Client: The target is a toxin from Gammaproteobacteria: MPAYHLTPDAQADLIEIRRYTIQEWGTNQSQSYLSELRQAISLLAESPSLGKHRTDVGTGVLSFPHGSHVIYYIKHSSHIVVFAVLHQRMLPSHHLTQRNII

The starting antibody Fv, numbered sequentially along each chain, is: VH: QVQLVQSGAEVKKPGSSVKVSCKASGYTGPGLEIQWVRQAPGQGLEYLGYIFSHYDSENYNDKFKGRVTITADKSTSTAYMELSSLRSEDTAVYYCARNTGGKNFTAMPVWGQGTMVTVSS VL: DVVMTQSPLSLPVTLGQPASISCRSSQSLLYGNGYNMLYWFQQRPGQSPRRLIYKGSNRDSGVPDRFSGSGSGTDFTLKISRVEAEDVGVYYCMQDIQLPDTFGQGTKLEIK

Here is the predicted structure of the unmutated complex.
Amino acid sequence: MPAYHLTPDAQADLIEIRRYTIQEWGTNQSQSYLSELRQAISLLAESPSLGKHRTDVGTGVLSFPHGSHVIYYIKHSSHIVVFAVLHQRMLPSHHLTQRNII
Amino acid sequence: QVQLVQSGAEVKKPGSSVKVSCKASGYTGPGLEIQWVRQAPGQGLEYLGYIFSHYDSENYNDKFKGRVTITADKSTSTAYMELSSLRSEDTAVYYCARNTGGKNFTAMPVWGQGTMVTVSS
Amino acid sequence: DVVMTQSPLSLPVTLGQPASISCRSSQSLLYGNGYNMLYWFQQRPGQSPRRLIYKGSNRDSGVPDRFSGSGSGTDFTLKISRVEAEDVGVYYCMQDIQLPDTFGQGTKLEIK
Repeated sequence: MPAYHLTPDAQADLIEIRRYTIQEWGTNQSQSYLSELRQAISLLAESPSLGKHRTDVGTGVLSFPHGSHVIYYIKHSSHIVVFAVLHQRMLPSHHLTQRNII
Repeated sequence: QVQLVQSGAEVKKPGSSVKVSCKASGYTGPGLEIQWVRQAPGQGLEYLGYIFSHYDSENYNDKFKGRVTITADKSTSTAYMELSSLRSEDTAVYYCARNTGGKNFTAMPVWGQGTMVTVSS
Repeated sequence: DVVMTQSPLSLPVTLGQPASISCRSSQSLLYGNGYNMLYWFQQRPGQSPRRLIYKGSNRDSGVPDRFSGSGSGTDFTLKISRVEAEDVGVYYCMQDIQLPDTFGQGTKLEIK
């Protein structure tokens, strides 16, 4: 049983982070960073309360920073749903208004 | 390492505008993340805003609302800060700074040399 | 805005003696990932600011080990264990937990 799900938007976020970090840091550092992001998501699936409540984004929304990015997710009874991974300088109100949170 | 090279000193009259450039020499990445900070003579540091051109993301200190515009040209790896409706209080050294894009985001490890803008009536 | 308050604002020090600069924020700088979003900069006379410490306590490459940062939450300290002549300048703390980034007023370090 998967401990977490990535929405299509969150998957696209990770793909874009990979493209950016390959060009900025090179393939090896990008792969290491993406591995760290996936590990952070797995940790959140085990301990969802580590995130900060984000009622400014939506009911039940949690956020957790890793590196230069912020993971946005919702807790369900047996798993979490990650719906965005944004750079920490991106305001969620500017970038999440069109996303399916659930 | 990337170096930030700024345009030269400017002398301006009140009511005019100034545009300061900041070239990220040695940078070839997908987009610039540049911060702007100023320092009036004998005074402390004051944040103006930033641009992260890869995400078309910019933000400004509300203190300067409507007077500051920050842009970037990806093809030349150059950021620009334009300050309009200049006043004598805008006399300052204007710095650009670059955040790290590494695994852990950290603010402003790299600074430009500064650009003196003098607003004189 | 997060208000950053430094003390002292003026710090005359005898060569070879320790120096300590305090920075207090109006709200916690401890981010959810466990990092303190606090930085220290040195500005020597006539120069651009130079970063010394990032994320509360991490020394940048090339910064002498006599510089150290400590503290958490709202209270932070920059220490220089043995002041040298080249340490003359103004020291600033800064936060980036909440836009706009804000700086302390600066602490001017002088040799007596």

Consultant: All the structures and binding changes we discuss are computed predictions, not observations.

Client: Should the first substitution, VL D101→I, make the antibody bind worse than the starting design?

Consultant: Yes, it should bind worse. This CDR-L3 aspartate forms a salt bridge with target R89, and with isoleucine there is no reliable predicted pose. A hydrocarbon side chain cannot balance the arginine's charge, which is the likely cost. The start remains our baseline, the best design so far.

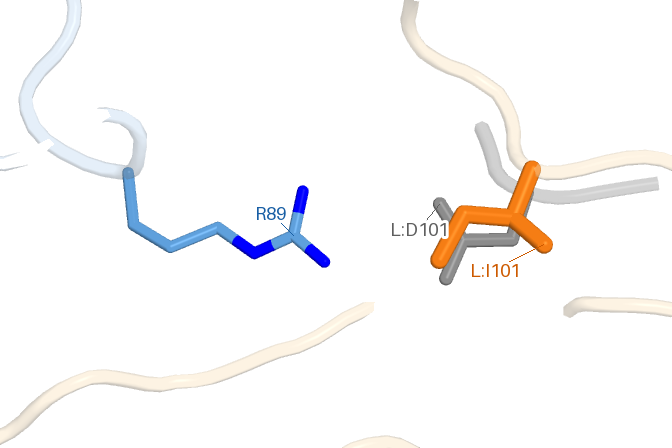
VL D101→I beside target R89, with the old side chain gray, the new one orange and the target's residues blue. Each close-up shows one of several predicted models, with close polar atoms joined by dashes; some don't hold up in repeat predictions, and the text doesn't count them.

Client: How would you tag VL Y31→R: better, worse or tie?

Consultant: Better, as predicted binding goes, so it becomes the baseline. The CDR-L1 tyrosine rests against target P65. Arginine keeps that contact and adds a hydrogen bond to target Q88. Elsewhere, VH Y55 meets target H87, and VH S57 bonds to the backbone of target R89. A flexible polar side chain may suit this spot better than a ring.

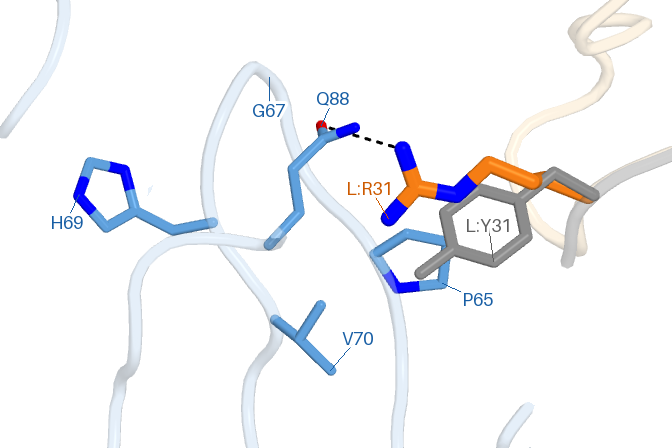
VL Y31→R with target P65, G67, H69, V70 and Q88.

Client: Relative to that baseline, is VH Q35→D tighter or looser?

Consultant: Neither; predicted affinity is about the same. In CDR-H1, a hydrogen bond to target R89 becomes a salt bridge. The extra attraction may be offset by the cost of stripping water from a charged group. Glutamine stays.

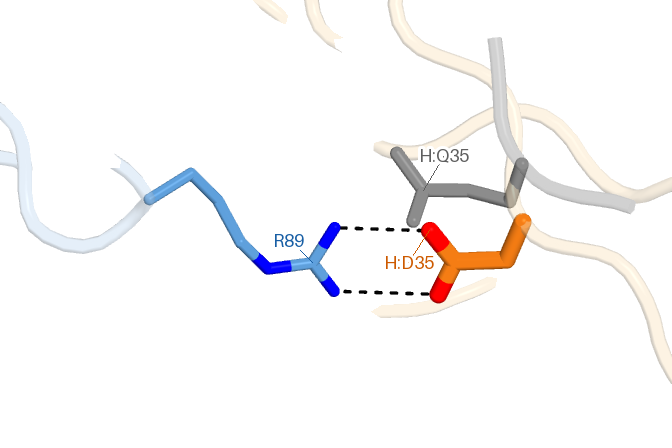
VH Q35→D beside target R89.

Client: Does the antibody bind better with VH F105→Y and VL G32→N together?

Consultant: Yes, it is predicted to, and both carry forward. In CDR-H3, tyrosine keeps phenylalanine's packing against target S68, H87, Q88 and R89, while trading a backbone hydrogen bond to S68 for a bond to R89. In CDR-L1, glycine only grazes target F64 and P65, whereas asparagine bonds to the backbone of target L50. The recent VH Y55 and VH S57 contacts drop out, as does a salt bridge from VH E33 to target R89. Neither substitution can be credited alone.

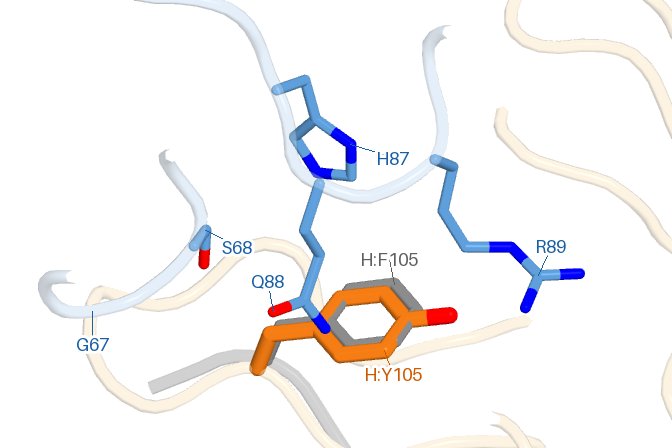
VH F105→Y with target G67, S68, H87, Q88 and R89.

Client: We are deciding what to keep, so should VL N32→L bind worse than the baseline?

Consultant: No, it should bind about equally well. Leucine gives up the bond to target L50 and lies against target G51, K52, F64 and P65, while the VH Y55 and VH S57 contacts return. These gains plausibly compensate for the missing bond. We keep asparagine.

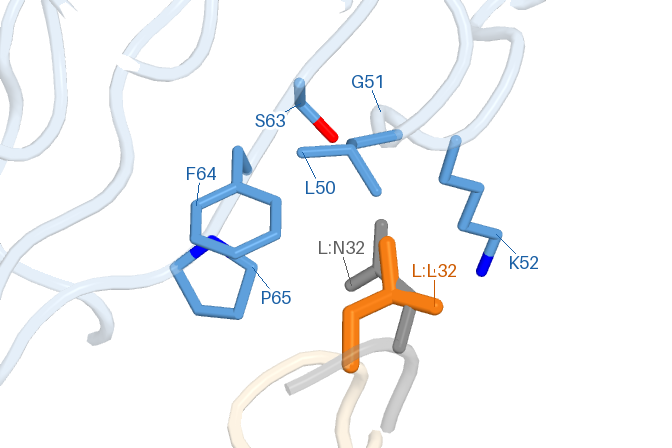
VL N32→L with target L50, G51, K52, F64 and P65.

Client: Better, worse or tie for VH Y105→H combined with VL M37→Y?

Consultant: Worse, by prediction, and neither is kept. Histidine holds no stable contact, giving up tyrosine's packing and its bond to target R89. VL position 37 in CDR-L1 only brushes the target with either side chain. Backbone bonds from VH G101 and VH G102 to target W25 and S68 also go, though some contacts appear elsewhere. A less firmly seated CDR-H3 is a reasonable explanation, but this round cannot separate the substitutions.

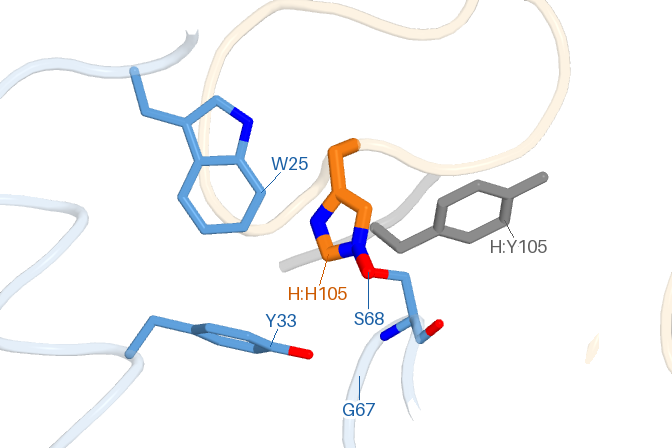
VH Y105→H, with the old binder laid onto the new pose, near target W25, Y33, G67 and S68.

Client: Is VL N32→D a tighter or a looser binder than the baseline?

Consultant: Looser, in the prediction. Aspartate loses the bond to the backbone of target L50 and sits against target F64 and P65. It resembles asparagine in shape, but its side chain cannot donate a hydrogen bond, and its charge probably suits those nonpolar neighbors less well than leucine does. Asparagine stays.

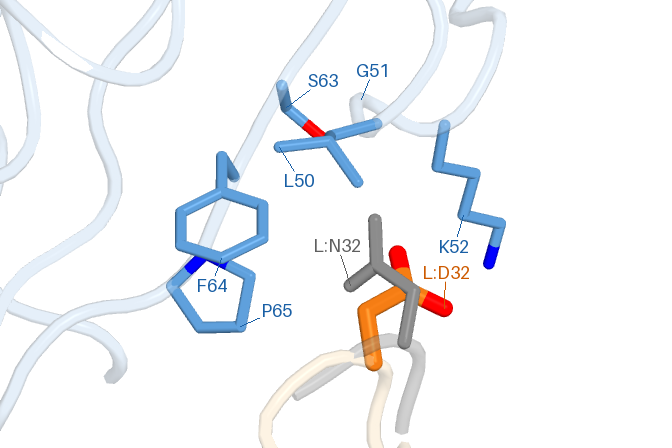
VL N32→D with target L50, K52, F64 and P65.

Client: Does VL N33→M improve binding?

Consultant: No, computed binding is about the same. This CDR-L1 asparagine touches target P65, while methionine finds no lasting partner. Bonds to target S68 and L50 disappear elsewhere as contacts with target H87 and R89 appear, perhaps cancelling out. The baseline stands.

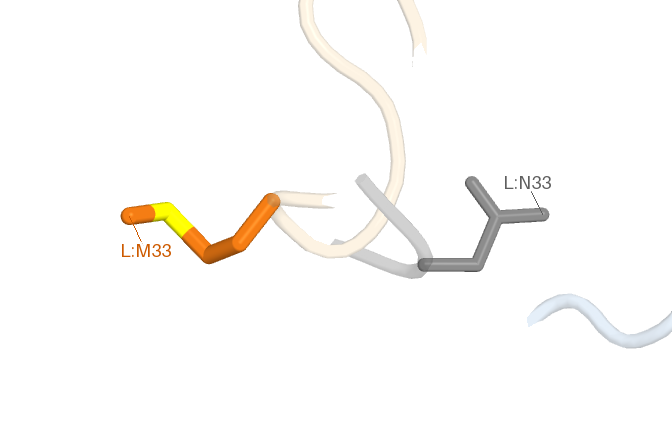
VL N33→M, with the old binder laid onto the new pose and no target residue close enough to draw.

Client: Should we expect VH G29→R to bind worse than the baseline?

Consultant: No, expect about the same. The CDR-H1 glycine hardly reaches target E24. Arginine packs against it and forms a salt bridge, but VH Y27 loses its own packing there. An added charge pair apparently brings little when it displaces another contact, and glycine is retained.

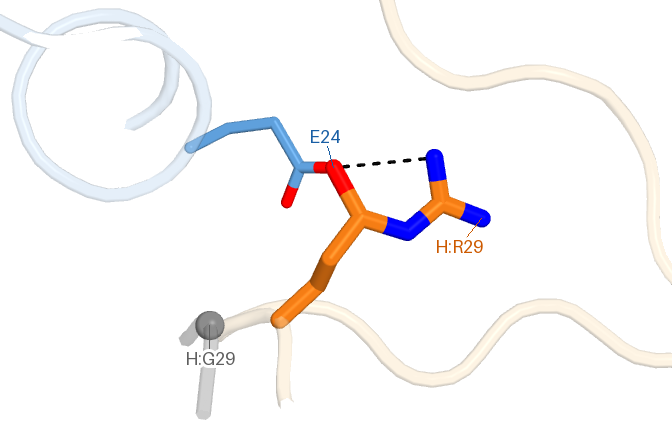
VH G29→R beside target E24.

Client: Which tag fits VH Q35→S with VH G102→P: better, worse or tie?

Consultant: Worse is the prediction, so both are dropped. In this comparison, glutamine and serine alike only skim target R89. In CDR-H3, proline retains glycine's backbone bonding to target S68 and adds packing against target T21, W25 and Y33. However, VH K103 loses contacts with target W25 and S68, and VH Y47 loses a bond to target R89. Proline's rigidity or serine's short reach could be responsible.

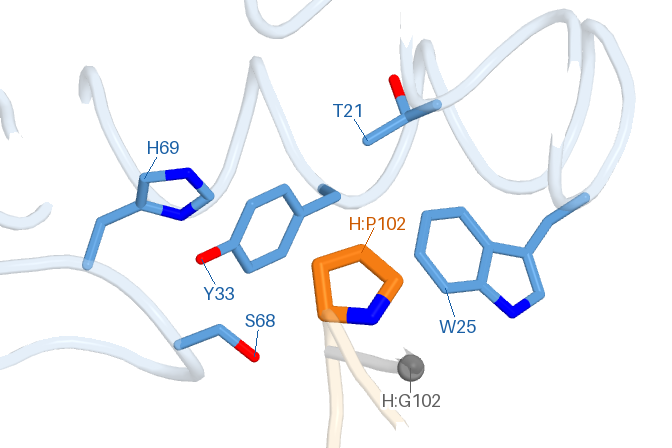
VH G102→P with target T21, W25, Y33, S68 and H69.

Client: Tighter or looser with VL R31→Q?

Consultant: Neither; modelled affinity matches the baseline. Glutamine still rests on target P65 but lacks the bond to target Q88, while VH Y55 gains contact with target H87 and VH K103 adds a bond to target S68. The Q88 bond therefore seems dispensable with this flexible polar replacement. Arginine stays.

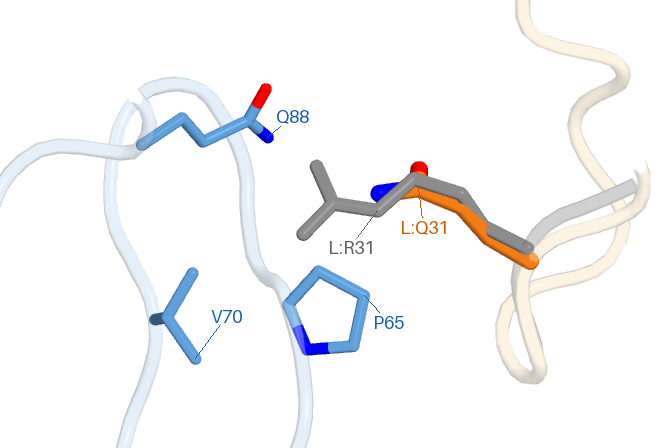
VL R31→Q with target P65, V70 and Q88.

Client: Does the antibody bind better with VH E33→Y plus VH K103→M?

Consultant: No, it is predicted to bind far worse, and we keep neither. In the baseline, the CDR-H1 glutamate just grazes target H87. The CDR-H3 lysine lies along target W25 and Y33, forms a salt bridge with target E36 and bonds backbone to backbone with target S68. The variant has no trustworthy pose. Losing the lysine's charge is a plausible cause, though the new tyrosine may contribute.

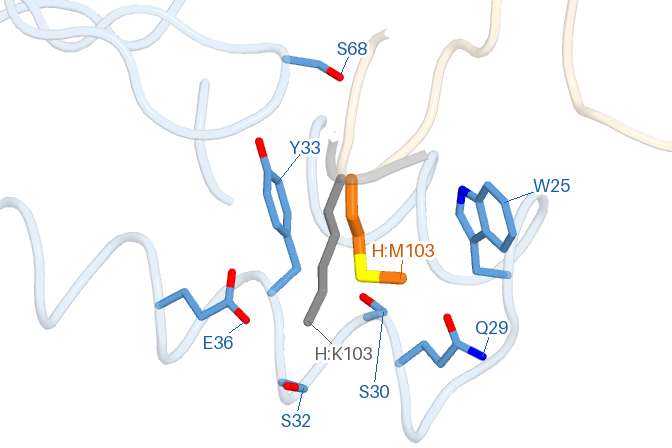
VH K103→M with target W25, S32, Y33, E36 and S68.

Client: Should VH K103→Y, on its own, bind worse than the baseline?

Consultant: Yes, it should be far worse, again without a dependable pose. This round isolates the position. Lysine offers a slender carbon chain for the target's aromatic rings and a positive tip for target E36, a combination that a bulky, neutral tyrosine presumably cannot replace. Lysine stays.

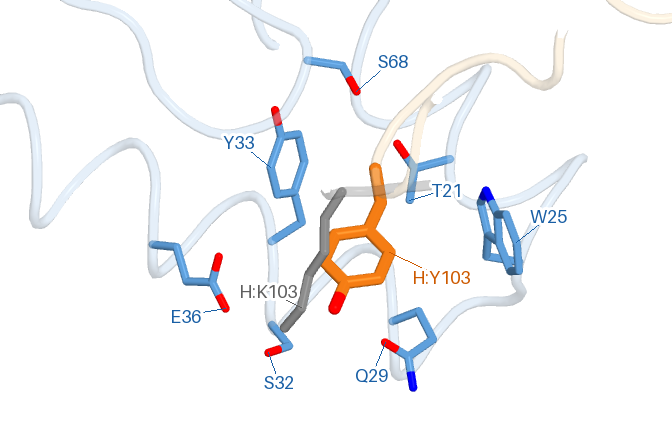
VH K103→Y with target W25, S32, Y33, E36 and S68.

Client: Tag VH G102→L for me: better, worse or tie.

Consultant: Better, by a large predicted margin, making it the new baseline. Glycine offers only a backbone bond to target S68. Leucine maintains backbone bonding there and nestles against target T21, W25, Q29 and Y33. Covering that largely aromatic patch probably drives the gain, and leucine does so without proline's backbone constraint. VH E33 and VH S57 also regain target R89, and VH Y55 regains target H87, although VH G101 and VH K103 give up contacts with target W25, and the lysine loses its bond to target S68.

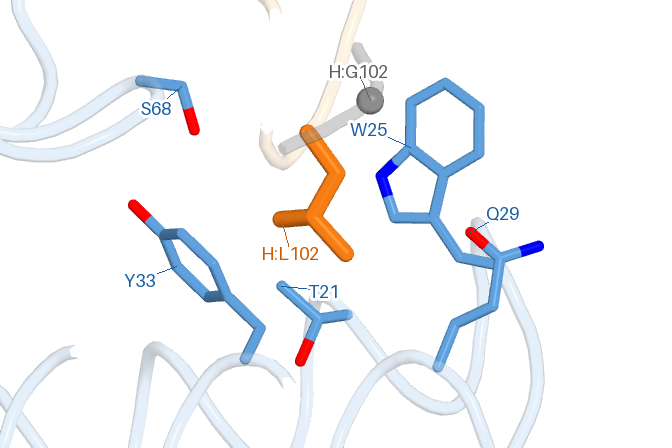
VH G102→L with target T21, W25, Q29, Y33 and S68.

Client: Against this baseline, is VL R31→F tighter or looser?

Consultant: Looser, as modelled, so arginine remains. Phenylalanine keeps the contact with target P65 but cannot hydrogen-bond to target Q88, and neighboring VL N32 loses its bond to target L50. Some added packing elsewhere does not appear to compensate. Together with the starting tyrosine, this suggests that rings fit here less well than arginine or glutamine.

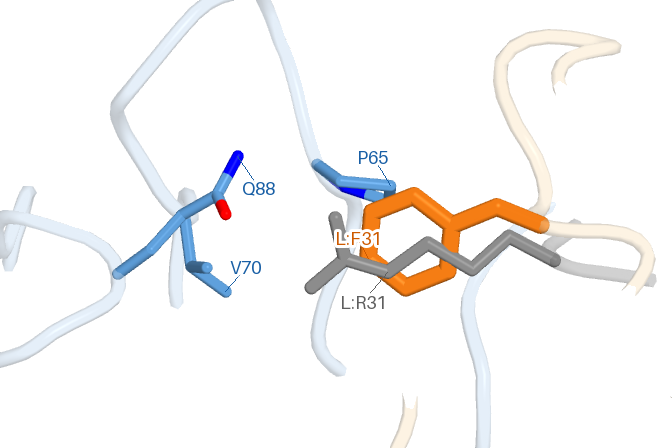
VL R31→F with target P65, V70 and Q88.

Client: Is binding better with VH L102→R?

Consultant: No, it is expected to be far worse. Arginine still touches target W25 and Q29, but loses leucine's packing against target T21 and Y33 and the backbone bonds to target S68. The salt bridge from VH E33 to target R89 also goes. The patch seems to need a compact hydrophobic group, which a long charged one cannot mimic. Leucine stays.

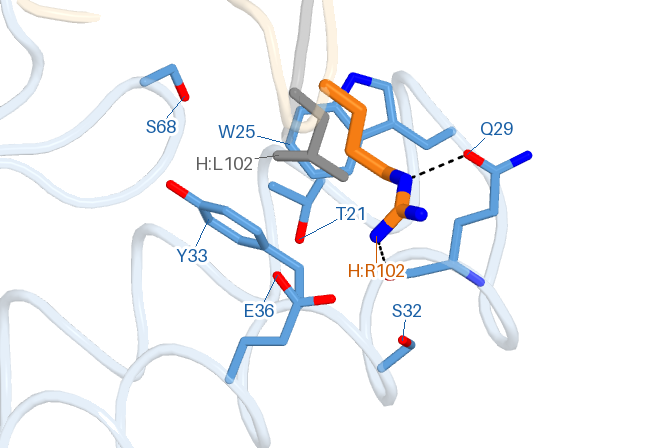
VH L102→R with target T21, W25, Q29, Y33 and S68.

Client: Should VH G101→V bind worse than the baseline?

Consultant: Yes, far worse in the prediction, so glycine is kept. This CDR-H3 glycine makes only glancing contact with target W25 and S68. Valine gains packing against target E24 and a backbone bond to target W25, yet VH L102 loses target T21, VH S57 loses target R89, and VH Y55 shifts from target H87 to E16. Contacts alone do not explain so large a drop; a branched side chain may distort the loop.

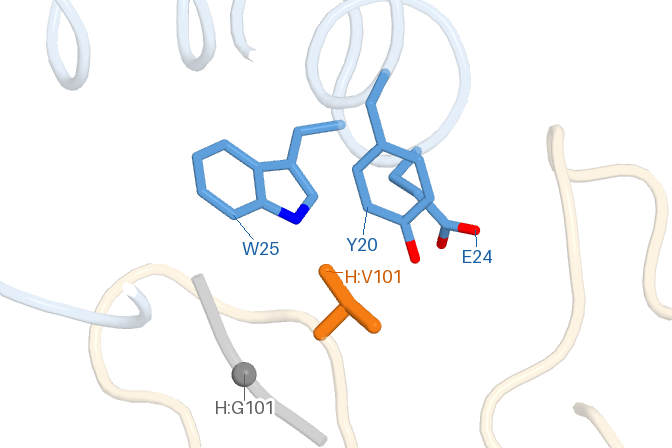
VH G101→V with target Y20, E24 and W25.

Client: Which design is best overall?

Consultant: The one carrying VL Y31→R, VL G32→N, VH F105→Y and VH G102→L: VH: QVQLVQSGAEVKKPGSSVKVSCKASGYTGPGLEIQWVRQAPGQGLEYLGYIFSHYDSENYNDKFKGRVTITADKSTSTAYMELSSLRSEDTAVYYCARNTGLKNYTAMPVWGQGTMVTVSS VL: DVVMTQSPLSLPVTLGQPASISCRSSQSLLRNNGYNMLYWFQQRPGQSPRRLIYKGSNRDSGVPDRFSGSGSGTDFTLKISRVEAEDVGVYYCMQDIQLPDTFGQGTKLEIK

It is predicted to bind far better than the start, with a confidently modelled interface.

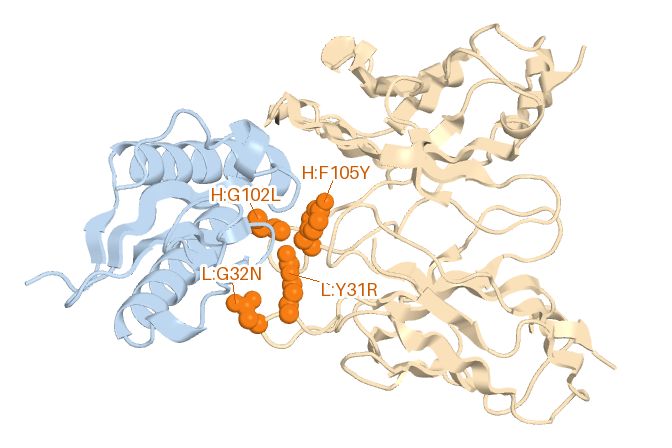
The whole final complex, with the target pale blue, the binder pale orange and the side chains that differ from the start as orange spheres.

Client: What does this target want from a binder?

Consultant: The predictions favor a CDR-H3 with glycine at VH 101, hydrophobic leucine at VH 102 against target T21, W25 and Y33, lysine at VH 103 paired with target E36, and tyrosine at VH 105 against target S68, H87 and Q88.

They also favor acidic and polar partners around target R89: VL D101, VH E33 and VH Q35, with VH Y50 and VH S57 bonding to its backbone. VH Y27 and VH R98 hold target E24, and VH F52 and VH H54 cover target Y20, though no round varies those four. In CDR-L1, they favor a flexible polar residue at VL 31 and a neutral one, asparagine or leucine, at VL 32.

They argue most strongly against valine at VH 101, arginine at VH 102 and replacing the lysine at VH 103. They also disfavor removing the acid at VL 101, adding one at VL 32, or placing an aromatic ring at VL 31.